# Mutations in a minibinder against a Spirosoma lipocalin

The target was a lipocalin family protein from Spirosoma.

Target sequence: MKNLLLSVALLLTLVVGCHSDDSIGPASLLYKRWHVFQTRGVNDSTWAVYDADAYYDTEYRPDGTLIYRRNGILTSVPCCSSSRFERNGVIIQYIDFLSGCPYTKCGANSPATITILSTNLLELQIGNQLTQYTPAQ

Starting binder: DEELKLLAEEFKEYALESVKKEGDKYKVVLDLDKYPYSVNEIDFIQQDAEDFKKNTALKDYDLPVIVKKKSIVIIFKKKEENQ

Predicted structure:
Amino acid sequence: MKNLLLSVALLLTLVVGCHSDDSIGPASLLYKRWHVFQTRGVNDSTWAVYDADAYYDTEYRPDGTLIYRRNGILTSVPCCSSSRFERNGVIIQYIDFLSGCPYTKCGANSPATITILSTNLLELQIGNQLTQYTPAQ
Amino acid sequence: DEELKLLAEEFKEYALESVKKEGDKYKVVLDLDKYPYSVNEIDFIQQDAEDFKKNTALKDYDLPVIVKKKSIVIIFKKKEENQ
């Protein structure tokens, strides 16, 4: 009994009391279809609603492929979007960024920072913009 | 109207349907039937409109963007004065 209590106490003291990043769950949680829900600037207090007429989702596949759907139907890669990604910790690099399309202008292809990753919520920051996603239905 | 000309020039490369002044608002309408903008493209359109606004007489206007079934409506709206 005393040896077990000492062993448990030693294990607890060996665990550094640093708070882990509770907002960032296991990497595998990223690998599903994510429906865009809302966006805001990092300095804004209110969220903007995306496209009320259509349901969009982006799928991150474990092989580094991005899949896009509108109303559940596969689409080609949209302009200002990428066909592949690489993840390194909380950083997502987008690869094969499609730009130079008619009727649109793209900004720079910037990496995303995962600021929330849970079973029910993905939040990405790209530059000064935050975008939240929920699991696709 | 100088702002109308600047807006028409700025948005001419988009799928532009119209640029109009309605009262104290300026409205830019993009045609989703001509080009079905995605979420990422709409996000960049908002960024472009905000960047454009900063360099014009509209810099202090609000910039609501409304996505409808067949159009995107970009509105440059003068801020309301609070009492």

All structures and binding effects described here, however plausible, were computed rather than measured.

## E41V and K69E

Binder E41, in helix 2, lay against target C79 and C80, while loop residue K69 touched target D53. Candidate E41V/K69E was predicted to be strongly affinity-lowering. No reliable pose emerged. Glutamate may have been repelled by target D53, although the valine could also have been responsible.

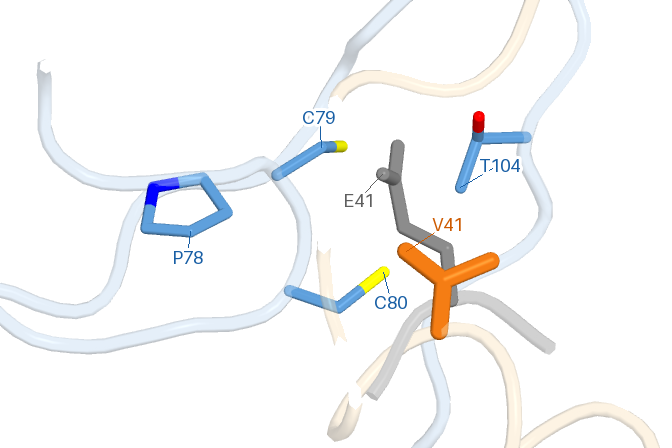
E41V, with the old side chain gray, the new one orange, and target P78, C79, C80 and T104 blue. Throughout, dashed lines are the polar contacts of just the one model drawn; the description keeps to bonds found in a majority of the models.

## A15E and E41T

Binder loop residue A15 rested on target Y103, and E41 on target C79 and C80. For A15E/E41T, predicted binding was far lower, so the starting design remained the parent. The complex could not be placed with confidence. Threonine, like valine, branches close to the backbone and may have suited helix 2 poorly.

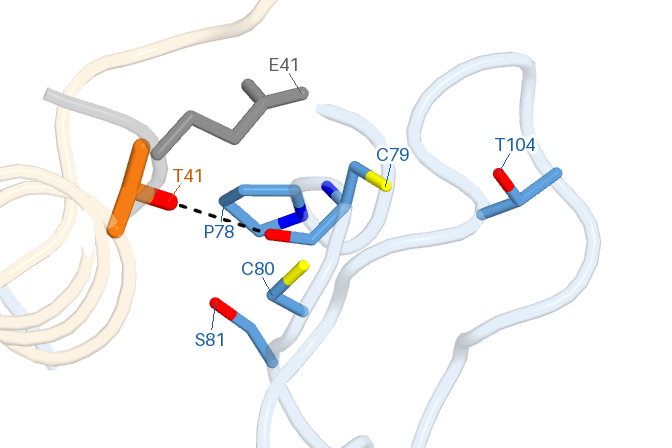
E41T beside target P78, C79, C80, S81 and T104.

## Y37F and D43Q

Binder loop residue Y37 touched target Y103 and T104 and hydrogen-bonded to the Y103 backbone. In helix 2, D43 hydrogen-bonded to target Y50. Predicted binding by Y37F/D43Q far surpassed that of the parent, and this candidate replaced it.

The binder shifted. F37 kept contact with target Y103 and hydrogen-bonded through its backbone to target Y56, while Q43 met target T39 and hydrogen-bonded to T131. Binder E10 and Y14 let go of target K105, but V65 and V67 in strand 3 gained backbone hydrogen bonds with target V49. This strand pairing plausibly drove the gain, though neither mutation could be credited alone.

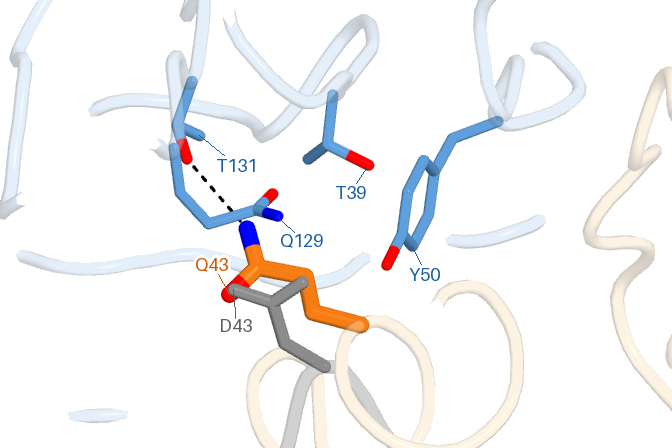
D43Q among target T39, Y50, Q129 and T131.

## V67E and K69D

Binder V67, in strand 3, paired with the backbone of target V49 and D51 and leaned on Y50. Binder K69 touched target D53 and N71, with a backbone hydrogen bond to R70. V67E/K69D was predicted to strongly disfavor complex formation. Its pose was uncertain, but two new carboxylates near target D51 and D53 could have caused repulsion.

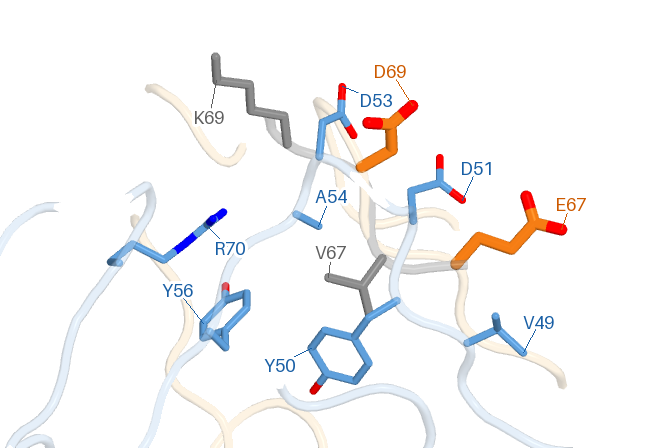
V67E and K69D laid onto the parent's pose, near target V49, Y50, D51, D53 and R70.

## N40P and K69S

Binder N40, early in helix 2, hydrogen-bonded to target S81 and the C80 backbone, and K69 lay against target D53 and N71. Candidate N40P/K69S was predicted to be affinity-enhancing and became the parent.

P40 rested on target C80, S69 retained the contact with target D53 and the backbone bond to R70, and binder Q47 gained a hydrogen bond to target Q129. Proline often suits a helix's first turn and may have stiffened it, though its contribution was not separated from serine's.

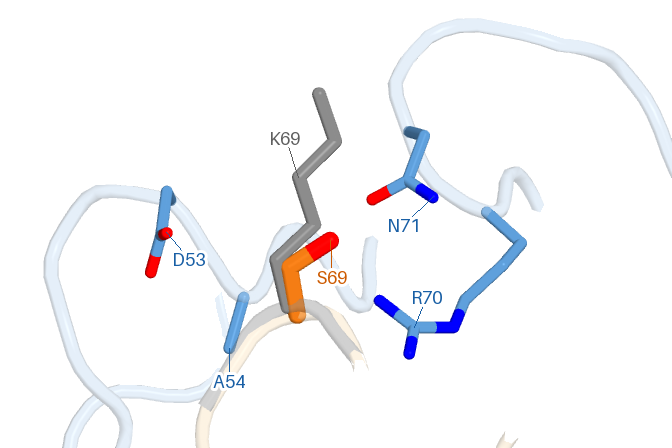
K69S beside target D53, A54, R70 and N71.

## I45R and E50D

In binder helix 2, I45 touched target T104, and E50 sat against the like-charged target D44. For I45R/E50D, computed binding was much lower. No dependable pose was found. Arginine may have been too long and polar for the isoleucine's place, while aspartate kept the negative charge.

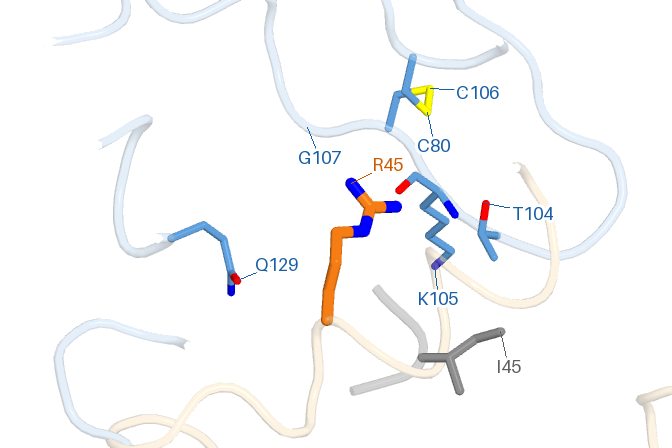
I45R laid onto the parent's pose, near target C80, T104, K105 and Q129.

## Q43Y and V65Y

Binder Q43 touched target T39 and hydrogen-bonded to T131, while strand residue V65 lay on target A48 and paired with V49. Modelled binding by Q43Y/V65Y trailed far behind that of the parent. The arrangement was unresolved, but two bulky rings might have crowded the helix and strand away from the target.

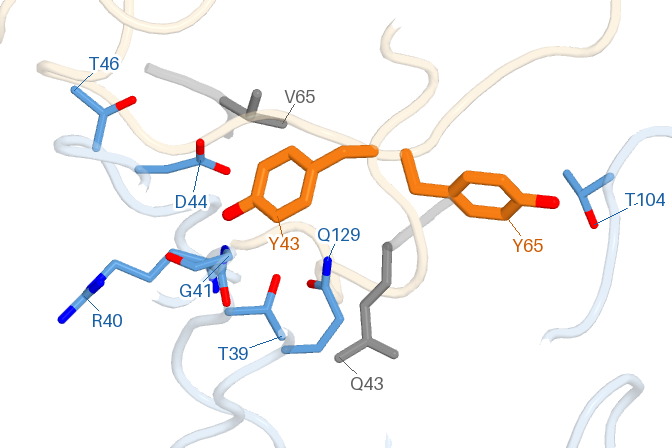
Q43Y and V65Y laid onto the parent's pose, near target T39, R40, D44 and T46.

## Y14R and E50Y

Binder loop residue Y14 only grazed target Y103 and T104, and E50 adjoined target D44. Y14R/E50Y was expected to weigh heavily against complex formation.

Y50 touched target D44 and hydrogen-bonded to N43, but R14 sat near the positive target K105. The pose moved, costing binder F37 its bond to target Y56 and binder Q43 its contacts with target T39 and T131. Those losses probably outweighed any relief from removing an acid.

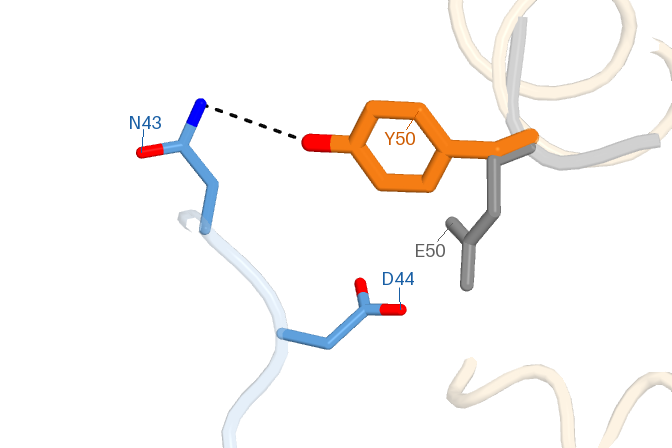
E50Y near target N43 and D44, with the parent laid onto the new pose.

## Y35W and F44A

Binder loop residue Y35 lay against target P102 and Y103, and F44 in helix 2 against target T104 and K105. Candidate Y35W/F44A was predicted to be sharply affinity-lowering.

W35 kept the same partners, while A44 touched target C80. The binder shifted, regaining contacts with target K105 but losing those from F37 to target Y56, P40 to target C80 and Q43 to target T39. Removing the phenyl ring may have unseated helix 2.

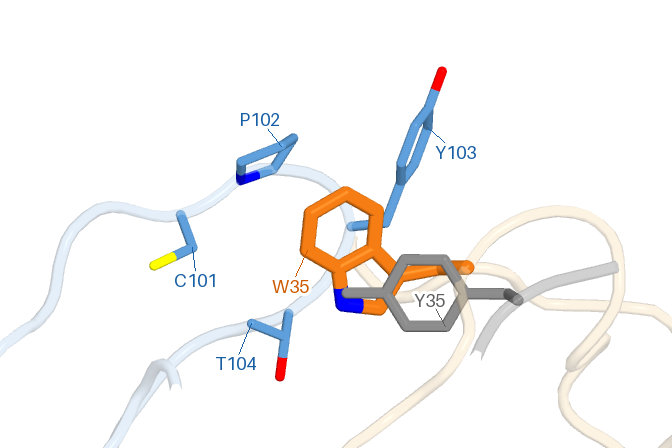
Y35W beside target C101, P102, Y103 and T104.

## E13Q and F37Y

Binder loop residue E13 brushed target Y103, while F37 rested on that residue and bonded through its backbone to target Y56. For E13Q/F37Y, expected binding was far lower. No trustworthy pose was available to explain it. Because E13 made so little contact, the restored hydroxyl at binder position 37 was the likelier cause, though it was not isolated.

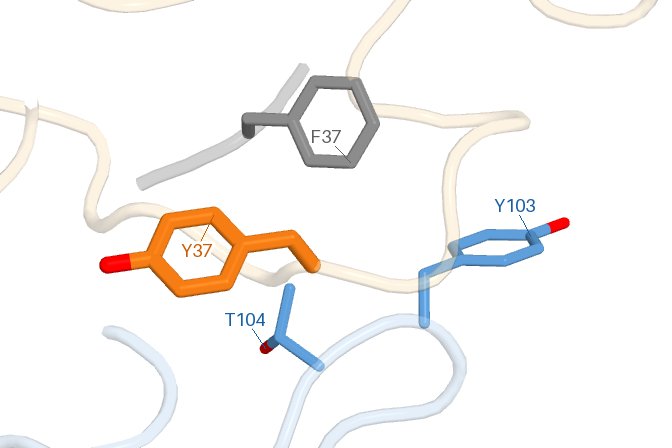
F37Y laid onto the parent's pose, beside target Y103 and T104.

## V39A and V67K

Binder V39, in helix 2, nestled among target V36, Y50 and Y56, and V67 met target Y50 from the paired strand. Predicted binding by V39A/V67K fell far short of the parent's. The binder had no well-defined placement. Shrinking one valine and replacing the other with a charged residue probably weakened nonpolar packing around target Y50.

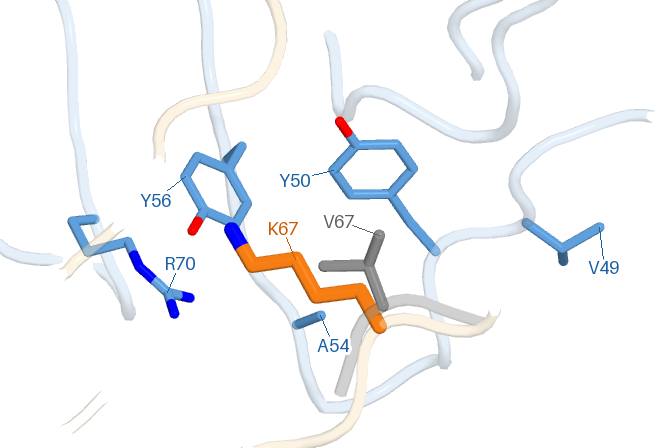
V67K laid onto the parent's pose, near target V49, Y50, A54, Y56 and R70.

## E41F and S69L

In this parent, binder E41 touched target C101 and T104, and S69 contacted target D53 and R70. E41F/S69L was computed to strongly disfavor complex formation. With no credible pose, contacts could not explain the loss, although both sites may have preferred polar side chains.

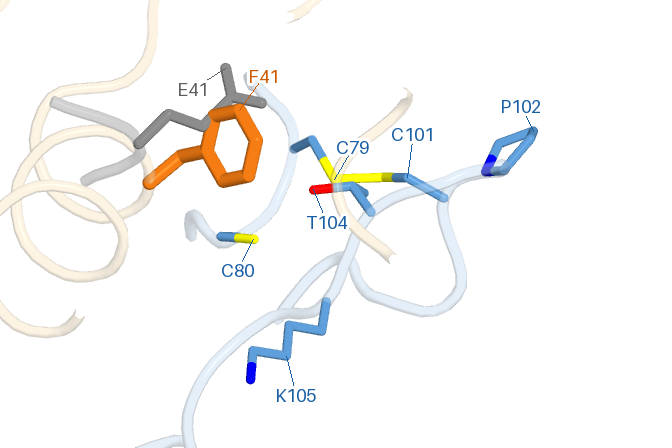
E41F among target C79, C80, C101 and T104.

## F37E and L63R

Binder F37 contacted target Y103 and Y56, while L63 in strand 3 made a backbone hydrogen bond to target T46. Candidate F37E/L63R was modelled as greatly affinity-lowering.

In a shifted pose, R63 formed a salt bridge with target D44 and a hydrogen bond to Q129. However, E37 merely grazed target S76, and binder V39 left target Y50 and Y56. The new polar contacts apparently could not repay the lost packing against aromatic rings.

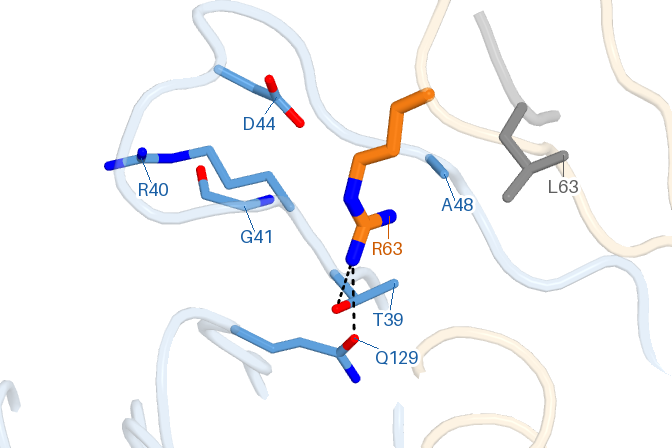
L63R near target R40, D44 and Q129, with the parent laid onto the new pose.

## F37H and F44H

Binder F37 lay on target Y103, and F44 on target T104 and K105. For F37H/F44H, predicted binding was much lower.

H37 still touched target Y103 but lacked the backbone bond to Y56. H44 reached target C80, F97, C106 and G107, hydrogen-bonding to the G107 backbone, and binder Q47 lost its bond to target Q129. Burying polar histidines may have cost more than their contacts returned.

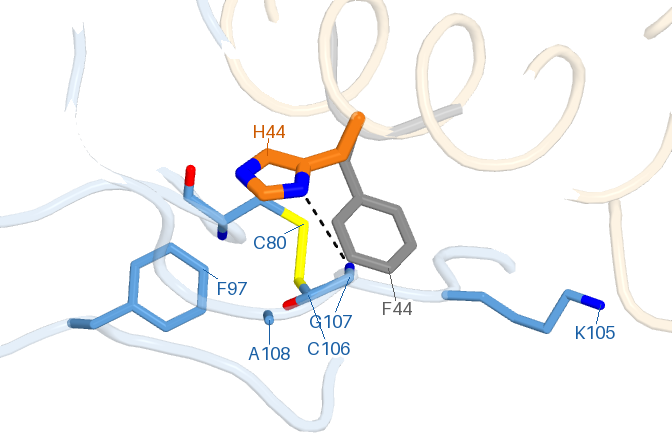
F44H near target C80, F97, C106 and G107, with the parent laid onto the new pose.

## V39F and Q46N

In binder helix 2, V39 fitted against target V36, Y50 and Y56, and Q46 hydrogen-bonded to target T39. Computed binding by V39F/Q46N lagged far behind that of the parent. The pose remained uncertain. Phenylalanine may have overfilled a valine-sized space, and the shorter asparagine may not have reached target T39.

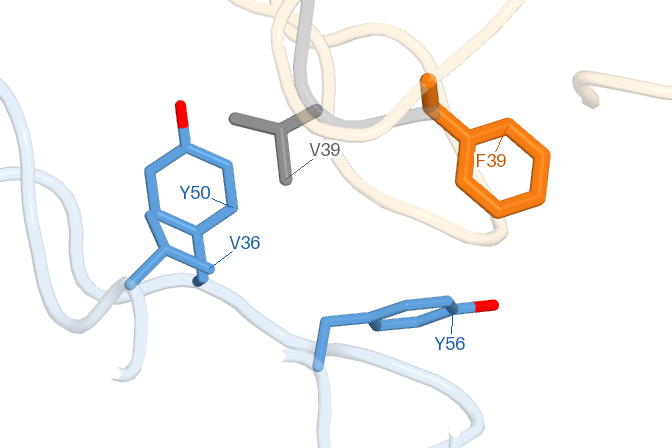
V39F among target V36, Y50 and Y56.

## Y35W and E50L

Binder Y35 touched target P102 and Y103, and E50 lay beside target D44. Y35W/E50L was predicted to make complex formation much less favorable.

W35 spread across target C101 through T104, while L50 found no lasting partner. The binder moved, with E13 and A15 bonding to the backbone of target T104 and Y103, as F37 lost target Y56 and Q43 lost target T39. Both tryptophan candidates shared those two losses, suggesting that the larger ring encouraged a different seating.

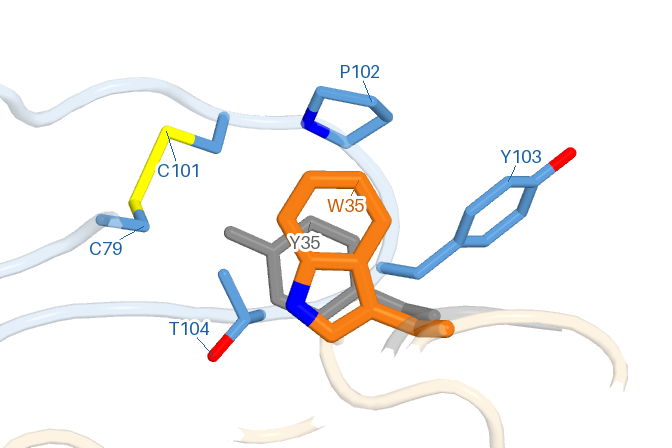
Y35W near target C101, P102, Y103 and T104, with the parent laid onto the new pose.

## P64E and V65I

In binder strand 3, P64 skimmed target T46 and W47, while V65 rested on target A48 and paired with V49. Candidate P64E/V65I was predicted to be affinity-enhancing and was carried forward.

E64 hardly touched target T46, and I65 kept the valine's contacts. Binder I42 gained contact with target Y56, and Q46 with target A48 and the T46 backbone, although binder Q47 lost its bond to target Q129. Replacing proline may have relaxed the strand, or isoleucine may have fitted more snugly.

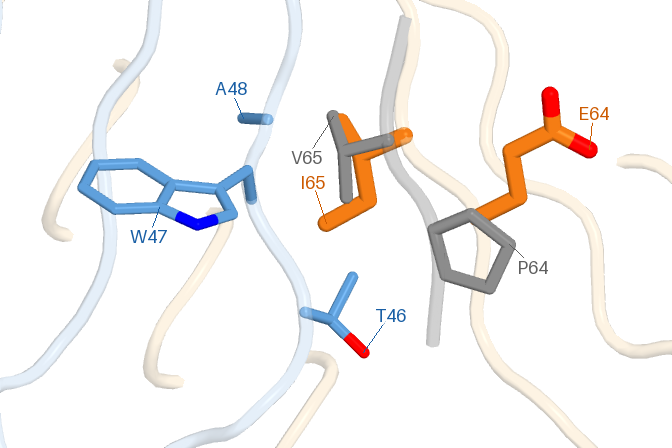
P64E and V65I beside target T46, W47 and A48.

## Y37F, N40P, D43Q, P64E, V65I and K69S together

The best design carried these six mutations. It was predicted to bind far better than the starting design, with a confidently modelled interface.

Final binder: DEELKLLAEEFKEYALESVKKEGDKYKVVLDLDKYPFSVPEIQFIQQDAEDFKKNTALKDYDLEIIVKSKSIVIIFKKKEENQ

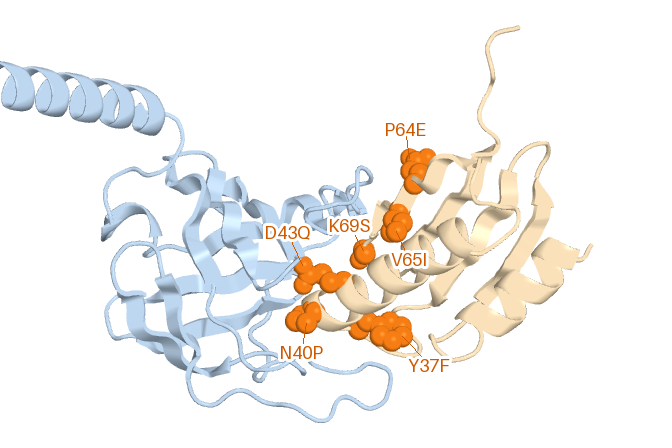
The final complex, with the target pale blue, the binder pale orange and the side chains that differ from the start as orange spheres.

## What the predictions favored

Every candidate carried two mutations, so preferences at single positions remained inferences. The predictions favored a binder that paired strand 3 with the backbone of target V49 and D51, using branched aliphatic residues, I65 and V67, against target A48 and Y50. Glutamate was accepted at binder position 64, and a small polar S69 suited the site beside target D53.

In helix 2, they favored compact nonpolar V39 and I42 against target Y50 and Y56, and P40 against target C80. Glutamines at binder positions 43 and 46 supplied hydrogen bonds to target T131 and T39, respectively, and binder K54 formed a salt bridge with target D44. Binder Y35, F37 and F44, together with E41, covered the target loop from C101 to T104.

Predicted binding suffered in candidates with acids near target D51 and D53, a charge at binder position 67, a resized residue at 39, tryptophan at 35, more polar residues at 37, tyrosines at 43 and 65, or replacements of E41 or F44. Removing the acid at binder position 50 brought no predicted gain in either pairing, and new contacts with target K105 did not compensate when the binder lost its hold around target Y56.